# Nanobody substitutions against a UPF0102 protein

The target was the UPF0102 protein GX276_04495 from a Clostridiaceae bacterium.

Target sequence: MRTLTCKQNIIKGQVAEQAAVDYLVGLGYQILARNYRVHRLGELDLIAELEGKLTVVEVKARHRADLYGGLESSITPAKLRRIRRTTSFYLQENRLMHKDVYILAIFVKIDQWGKSTELSVVPIEWR

Starting nanobody, numbered sequentially along the chain: DVQLVESGGGLVQPGGSLRLSCAASESISSFPLVAWYRQGPGEQRELVAVINTKGKALYADSVKGRFTISRDNAKNMVYLLMSNLRPEDTAVYYCNRMPSGPWGQGTQVTVSS

The predicted pose of the binder on its target:
């Protein structure tokens, strides 16, 4: 019964991720990984690099609910903790523990036709 | 750590213009990306404009066509020229290198009749 809604949400997530990739590549970033997952620990939407600095990017499709302060647009402390732990595994697995690491949240507004219309880039404190 | 000091904010009427300045304590010629951010009351700090070393700039959709970011590497300055200002542009404006660094105090822009 809700298969179309699930497919629509998956498509919106894919559109949002691609919009974020296009934005980062346009600024000169190299995308090192997409959807990096550590079983039972977490996943990272994008991992990108510019000038030796790694950036972990959380991508979220943004909805009209942001009209009242965007309560659903924030990264929770629990999510941030999972991001930090999963990032540590990535660094160790790829022998990158010496790298400076940063976190960005990119919120992508998707219109009723499934097209990305706006990006909001929010820097997140690593600690 | 590079120190960045924002200035040029103030009170302006709707439709008005302001130029924000950002002075860096070290050379910015090696910064691949320099950006302006803003934070309104009760809101998250969000990217407004970013510019790379080749002069390519990207803007938040809410400010496209009204704001222009520029950088002067020789003077270690970054600018944000704001025109046709609206009440929703009211915020504290910050400059920083992207993806992030230590935040300065920012400069307040207030757009009100």

All structures and outcomes here were computed rather than measured, with the effect of each substitution judged from a prediction of the complex.

## Mutant 1: Ser100 to Met

Ser100, in the nanobody's CDR3, only grazed Tyr102 and Pro123 of the target. With Met in its place, predicted binding was stronger. Met100 packed against target Pro123 and Glu125, so its longer, flexible side chain probably covered surface that serine could scarcely reach. This mutant became the working design.

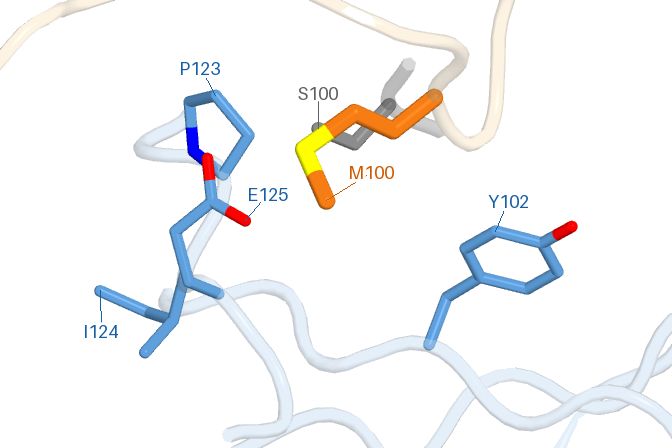
Ser100 to Met near target Tyr102, Pro123, Ile124 and Glu125, with the old side chain gray, the new one orange and target residues blue. The close-ups each come from a single predicted structure, whose polar contacts are dashed; only those that persist from model to model count as bonds in the text.

## Mutant 2: Pro32 to Gly and Leu33 to Ile

In CDR1, Pro32 lay against target Glu51, while Leu33 touched target Leu27, Tyr29 and Leu50. The two substitutions together were predicted to impair binding severely, and the complex could not be modelled reliably. Glycine may have loosened the loop, or the branch close to isoleucine's backbone may have fitted poorly. Their effects could not be separated, and neither was kept.

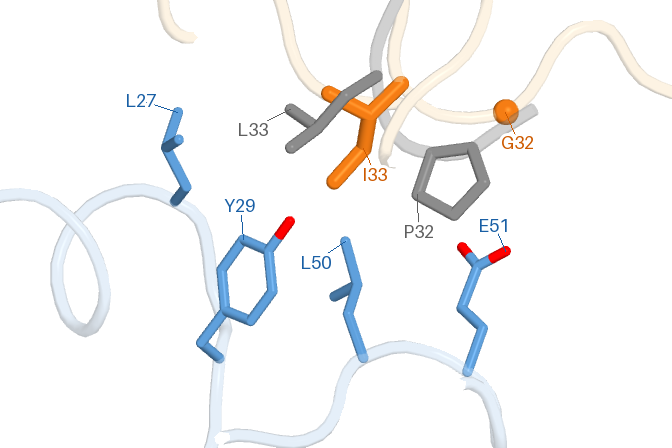
Pro32 to Gly and Leu33 to Ile, with target Leu27, Tyr29, Leu50 and Glu51.

## Mutant 3: Ser30 to Thr and Pro32 to Thr

Ser30 of CDR1 had no consistent contact with the target, and Pro32 rested on target Glu51. Changing both to Thr was predicted to be harmless but brought no clear gain.

Thr32 packed against target Glu51 and hydrogen-bonded to it through both backbone and side chain, while Thr30 just brushed the same residue. Elsewhere, nanobody Pro99 gained contact with target Leu50, and nanobody Met100 lost contact with target Glu125. The new bonds may have done little more than replace bonds to water. The working design was unchanged.

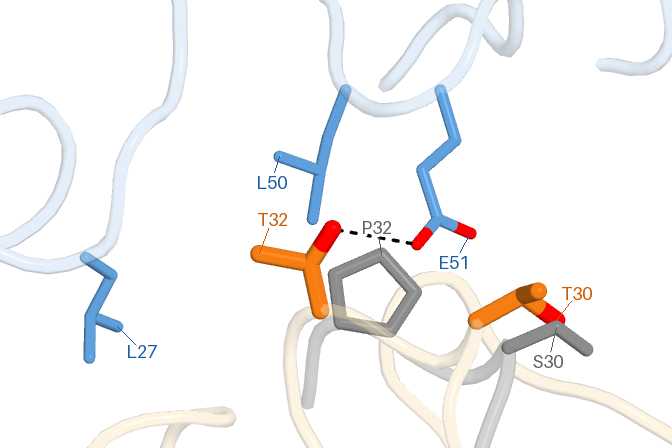
Ser30 to Thr and Pro32 to Thr, with target Leu27, Leu50 and Glu51.

## Mutant 4: Leu33 to Tyr

Leu33 of CDR1 sat against a nonpolar patch formed by target Leu27, Tyr29 and Leu50. The Tyr mutant scored far below the working design and had no dependable placement on the target. A large, rigid ring was probably more than this site could accommodate, and Leu33 stayed.

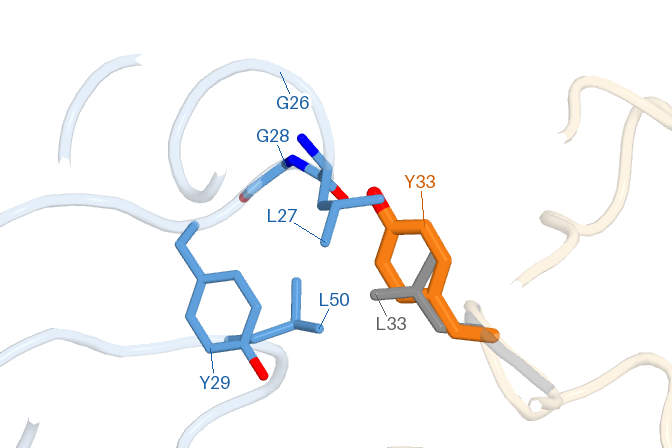
Leu33 to Tyr, superimposed on the working design's pose, with target Gly26 to Tyr29 and Leu50.

## Mutant 5: Ser30 to Leu and Leu58 to Val

Ser30 of CDR1 made no lasting contact, whereas Leu58 of CDR2 packed against Tyr23 and Leu27 on a target helix. Predicted binding was much weaker with this pair, and the binding arrangement became uncertain. The shorter valine may have failed to reach the helix, although harm from Leu30 could not be excluded. Both substitutions were dropped.

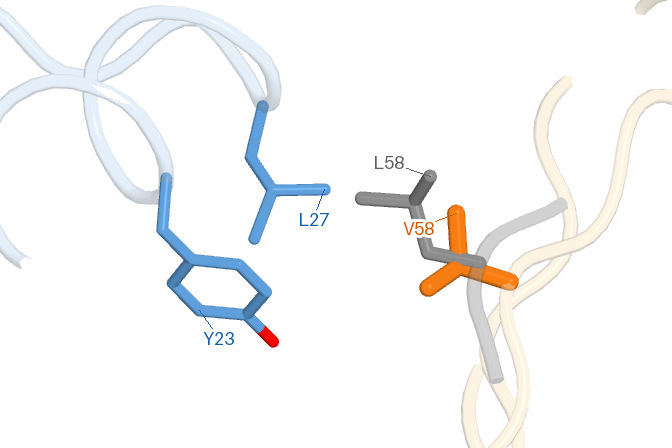
Leu58 to Val beside target Tyr23 and Leu27.

## Mutant 6: Val50 to Tyr

Val50, in CDR2, also touched Leu27 on the target helix. Replacing it with Tyr was predicted to be very harmful, and no convincing complex emerged. Valine is compact, and a much larger side chain may have crowded the helix or the neighboring nanobody residues. The working design retained Val50.

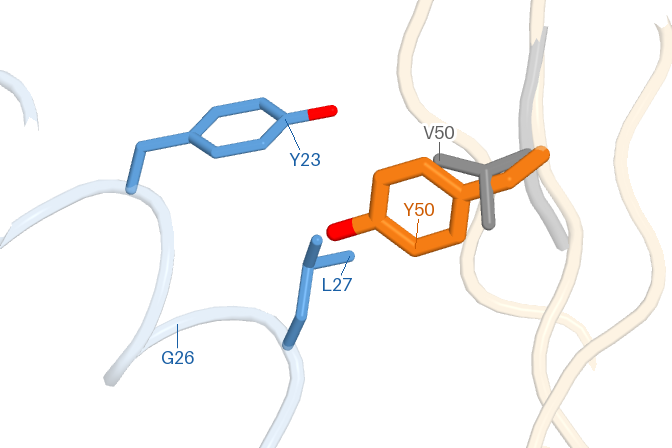
Val50 to Tyr, superimposed on the working design's pose, with target Tyr23, Gly26 and Leu27.

## Mutant 7: Pro99 to Ser

Pro99 of CDR3 packed against Tyr102 on a target strand. With Ser here, the mutant scored far below the working design and could not be placed with confidence. Proline both restrains the backbone and offers a nonpolar ring that suits an aromatic partner. Serine does neither, which probably accounted for the loss. Pro99 was kept.

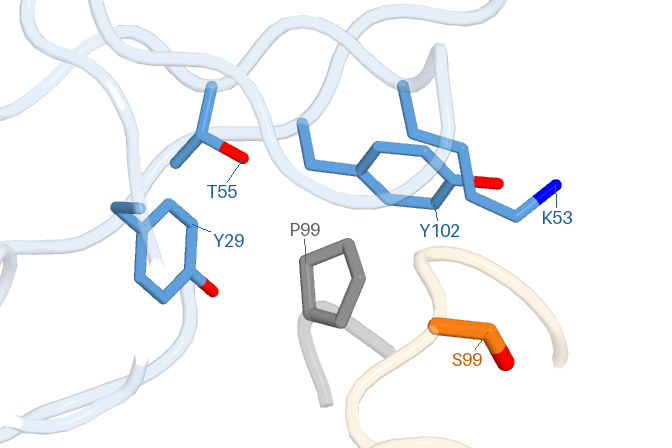
Pro99 to Ser, superimposed on the working design's pose, with target Tyr29, Lys53, Thr55 and Tyr102.

## Mutant 8: Ser30 to Arg and Met98 to Gly

Ser30 of CDR1 had no regular partner on the target, and Met98 of CDR3 lightly touched target Leu27, Tyr29 and Leu104. These substitutions were predicted to impair binding greatly, leaving the nanobody's position unresolved. Glycine would have removed the cover over a nonpolar patch and made CDR3 more flexible. That was a plausible cause, but the effect of Arg30 was not isolated. Neither change was adopted.

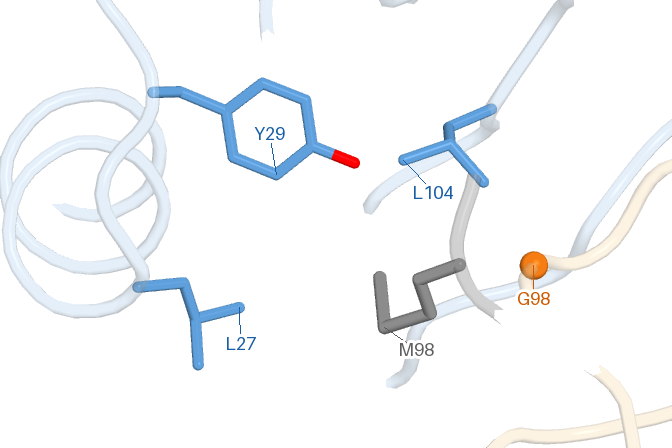
Met98 to Gly, superimposed on the working design's pose, with target Leu27, Tyr29 and Leu104.

## Mutant 9: Ser30 to Lys and Met100 to Phe

This mutant changed Ser30, which stood clear of the target in CDR1, and Met100, which met target Pro123 and Glu125 from CDR3. Its predicted binding was much weaker.

Lys30 found no stable partner. Phe100 packed against target Tyr102, Leu104 and Pro123, and the nanobody shifted on the target. The rigid ring may have made these contacts at the expense of the overall fit, though Lys30 could have contributed. The working design stood.

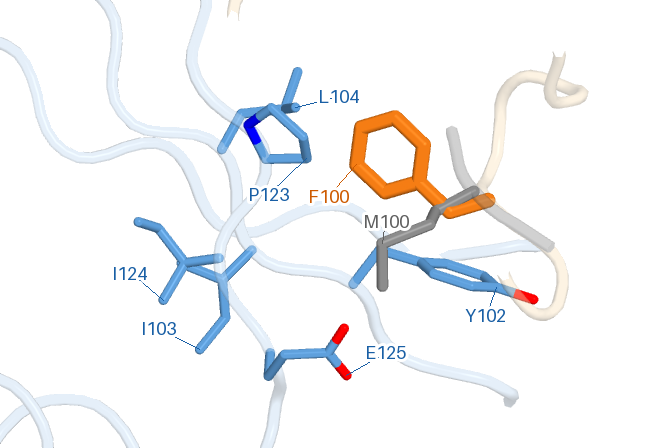
Met100 to Phe, with target Tyr102 to Leu104 and Pro123 to Glu125.

## Mutant 10: Arg97 to Leu and Met100 to Leu

In CDR3, Arg97 lay close to target Lys53, another positive residue, and Met100 touched target Pro123 and Glu125. The double Leu mutant scored below the working design.

Leu97 made no consistent contact, Leu100 packed only against target Tyr102, and the nanobody moved. Its Pro32 reached target Lys53, while its Tyr37 and Asn52 hydrogen-bonded to the backbone of target Val121 and Leu27, respectively. However, the backbone hydrogen bond between framework Leu47 and target Val121 was lost, as was the packing of framework Tyr37 on target Pro123 and framework Asp61 on target Glu118. These losses apparently outweighed any relief of charge repulsion, and the pair was set aside.

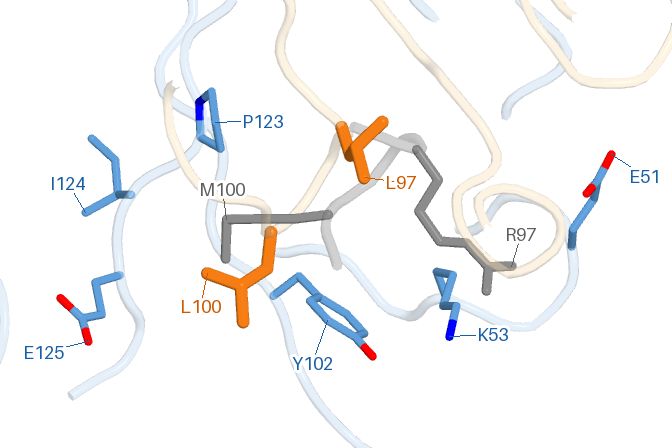
Arg97 to Leu and Met100 to Leu, with target Glu51, Lys53, Tyr102 and Pro123 to Glu125.

## Mutant 11: Leu33 to Ser and Arg97 to Asn

Leu33 of CDR1 contacted target Leu27, Tyr29 and Leu50, and Arg97 of CDR3 sat near the like charge of target Lys53. The combined change was predicted to be very harmful and gave no trustworthy model of the complex. Serine may have been too small to cover the patch, or Arg97 may have helped to shape CDR3. Both original residues remained.

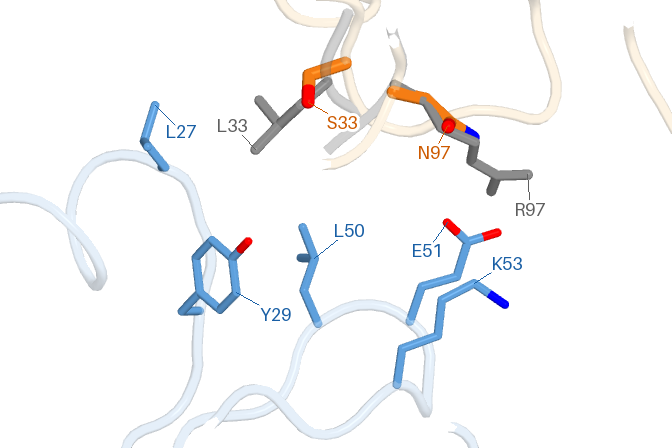
Leu33 to Ser and Arg97 to Asn, superimposed on the working design's pose, with target Leu27, Tyr29, Leu50, Glu51 and Lys53.

## Mutant 12: Leu33 to Asn and Met98 to Phe

Leu33 of CDR1 packed against target Leu27, Tyr29 and Leu50, while Met98 of CDR3 only skimmed target Leu27, Tyr29 and Leu104. Together, the substitutions were predicted to improve binding greatly.

Phe98 packed against target Tyr23, Leu27, Tyr29 and Leu104, an aromatic and aliphatic surface well suited to a phenyl ring. Asn33 still touched target Leu27 and added a hydrogen bond to its backbone. The two may have been complementary, with the ring covering the patch and the amide securing its edge, but neither was tested alone. This mutant, which also carried Met100, became the working design.

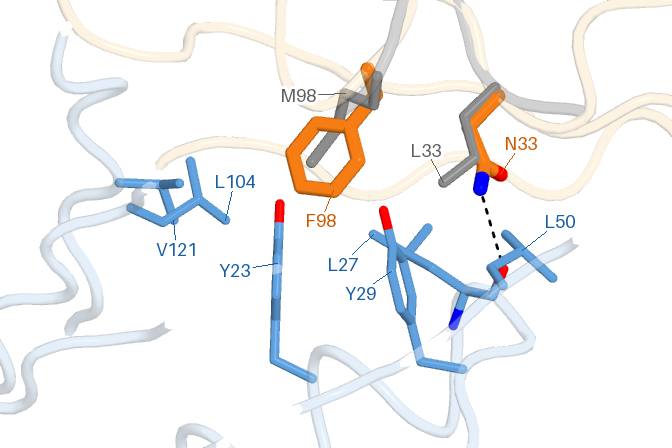
Leu33 to Asn and Met98 to Phe, with target Tyr23, Leu27, Tyr29, Leu50, Leu104 and Val121.

## Mutant 13: Val50 to Met

In the new working design, Val50 of CDR2 still rested against target Leu27. Predicted binding was much weaker with Met. Because Met50 touched the same target residue, the contacts did not explain the loss. As in mutant 6, the site may have lacked room for a larger side chain, and Val50 was retained.

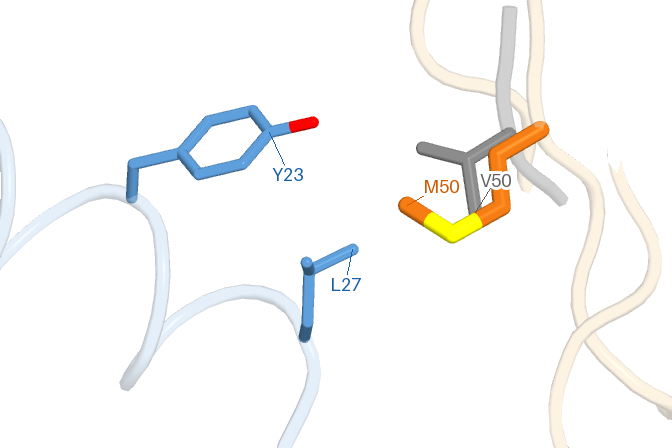
Val50 to Met beside target Tyr23 and Leu27.

## Mutant 14: Val50 to Tyr

Val50, the CDR2 contact with target Leu27, was again changed to Tyr, now alongside Asn33 and Phe98. The mutant scored far below the working design.

Tyr50 kept the contact with target Leu27, but CDR1 was disturbed. Its Asn33 hydrogen-bonded to target Glu51 instead of the backbone of target Leu27, and its Pro32 lost contact with target Leu50 and Glu51. This suggested that bulk at position 50 displaced neighboring contacts. The substitution was not kept.

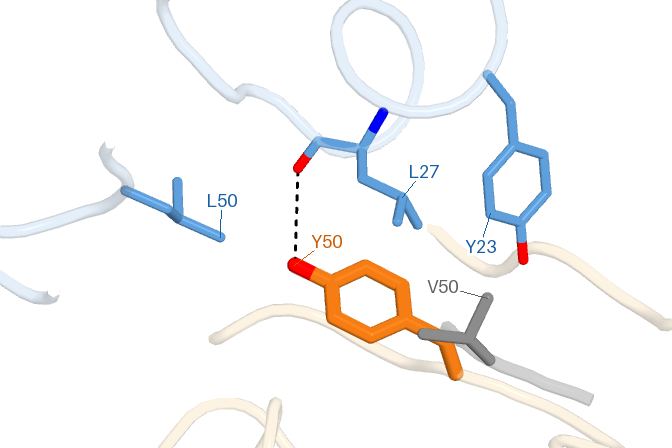
Val50 to Tyr, with target Tyr23, Leu27 and Leu50.

## Mutant 15: Asn33 to Leu and Pro99 to Ser

Asn33 of CDR1 touched target Leu27 and bonded to its backbone, while Pro99 of CDR3 packed against target Tyr102 and Leu104. Changing both was predicted to impair binding severely, and no reliable arrangement was found. Ser99 alone had been very harmful in mutant 7 and might have caused the whole loss, so the separate value of Asn33 remained unknown. The working design kept both residues.

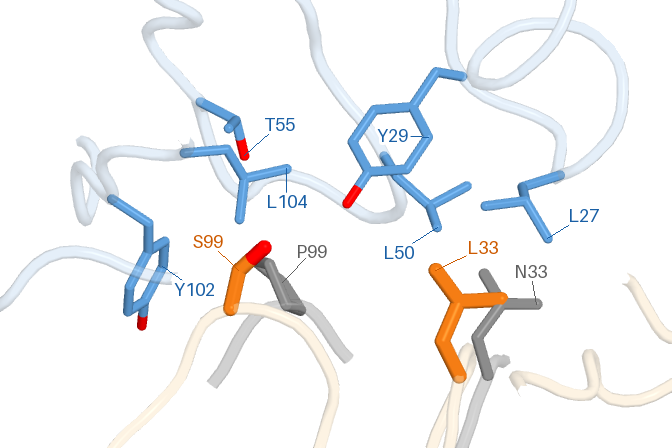
Asn33 to Leu and Pro99 to Ser, with target Leu27, Tyr29, Leu50, Thr55, Tyr102 and Leu104.

## Mutant 16: Phe98 to Leu

Phe98 of CDR3 covered target Tyr23, Leu27, Tyr29 and Leu104. With Leu, predicted binding was far weaker and the complex was poorly defined. Leucine is also hydrophobic, so the loss suggested that the size and flat face of the ring mattered. Phe98 stayed.

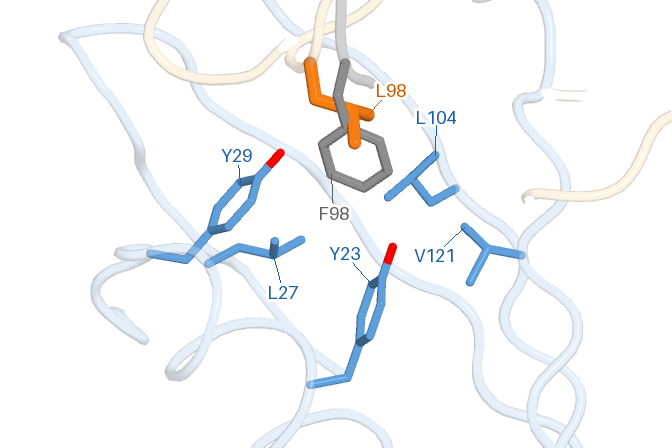
Phe98 to Leu, with target Tyr23, Leu27, Tyr29, Leu104 and Val121.

## Mutant 17: Phe98 to Asn

The same CDR3 ring, lying on the target's tyrosines and leucines, was next replaced with Asn. This was predicted to be very harmful, and the nanobody had no well-supported position. A small polar amide would have covered little of the patch and been costly to bury there. The working design retained Phe98.

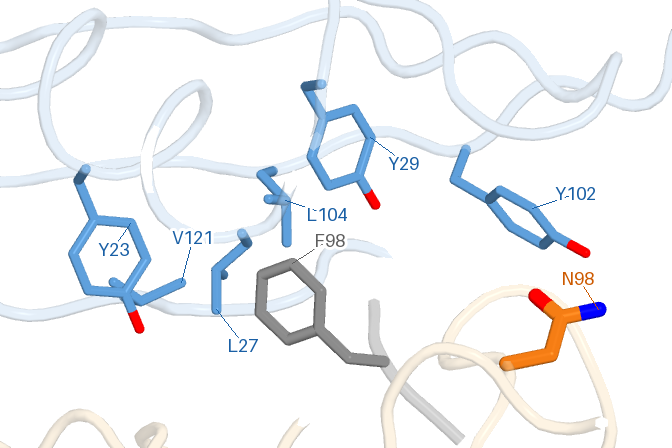
Phe98 to Asn, superimposed on the working design's pose, with target Tyr23, Leu27, Tyr29, Tyr102, Leu104 and Val121.

## Mutant 18: Leu58 to Tyr

Leu58 of CDR2 lay against Tyr23 and Leu27 of the target helix. The Tyr mutant scored about level with the working design. Tyr58 preserved both contacts, packed against target Gly26 and hydrogen-bonded to its backbone. The site evidently had room for a ring, but the contacts did not explain why these additions brought no gain. Leu58 was kept.

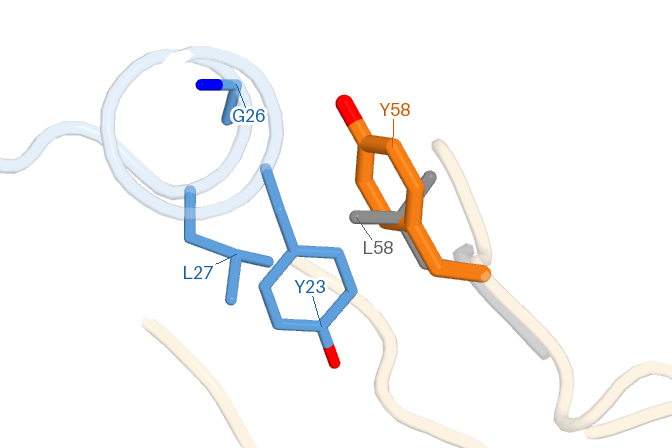
Leu58 to Tyr, with target Tyr23, Gly26 and Leu27.

## What the predictions favored

The best design was mutant 12, which combined Leu33 to Asn, Met98 to Phe and Ser100 to Met. Its interface was modelled with confidence, and its predicted binding was much stronger than that of the starting nanobody.

Final sequence: DVQLVESGGGLVQPGGSLRLSCAASESISSFPNVAWYRQGPGEQRELVAVINTKGKALYADSVKGRFTISRDNAKNMVYLLMSNLRPEDTAVYYCNRFPMGPWGQGTQVTVSS

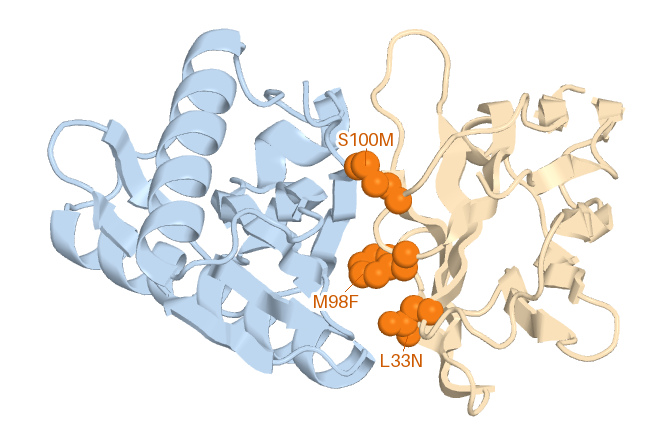
The final complex, with the target pale blue, the nanobody pale orange and the side chains that differ from the start as orange spheres.

The predictions favored a binder that covered the nonpolar surface around target Tyr23, Leu27, Tyr29 and Leu104. In CDR3, this meant an aromatic ring at position 98, proline at 99 against target Tyr102 and Leu104, and a flexible methionine at 100, which finally lay against target Tyr102, Pro123 and Ile124.

Around target Leu27, they favored a compact valine at nanobody position 50 and leucine or tyrosine at 58. Asn33 supplied a hydrogen bond to the target backbone, although its benefit was seen only together with Phe98. Nanobody positions 30 and 32 tolerated threonine.

The framework contacts also appeared worth preserving. Nanobody Leu47 made a backbone hydrogen bond with target Val121, Gln44 touched target Val122, and Tyr37 and Trp103 packed against target Pro123, with Trp103 also bonding to target Glu125.

The predictions argued against larger side chains at nanobody position 50, tyrosine at 33, serine at 99 and loss of the ring at 98. Nanobody Arg97 remained near the like charge of target Lys53, but both mutants that replaced it, each with a second substitution, scored lower. Overall, the predictions favored close nonpolar packing that left the neighboring contacts in place.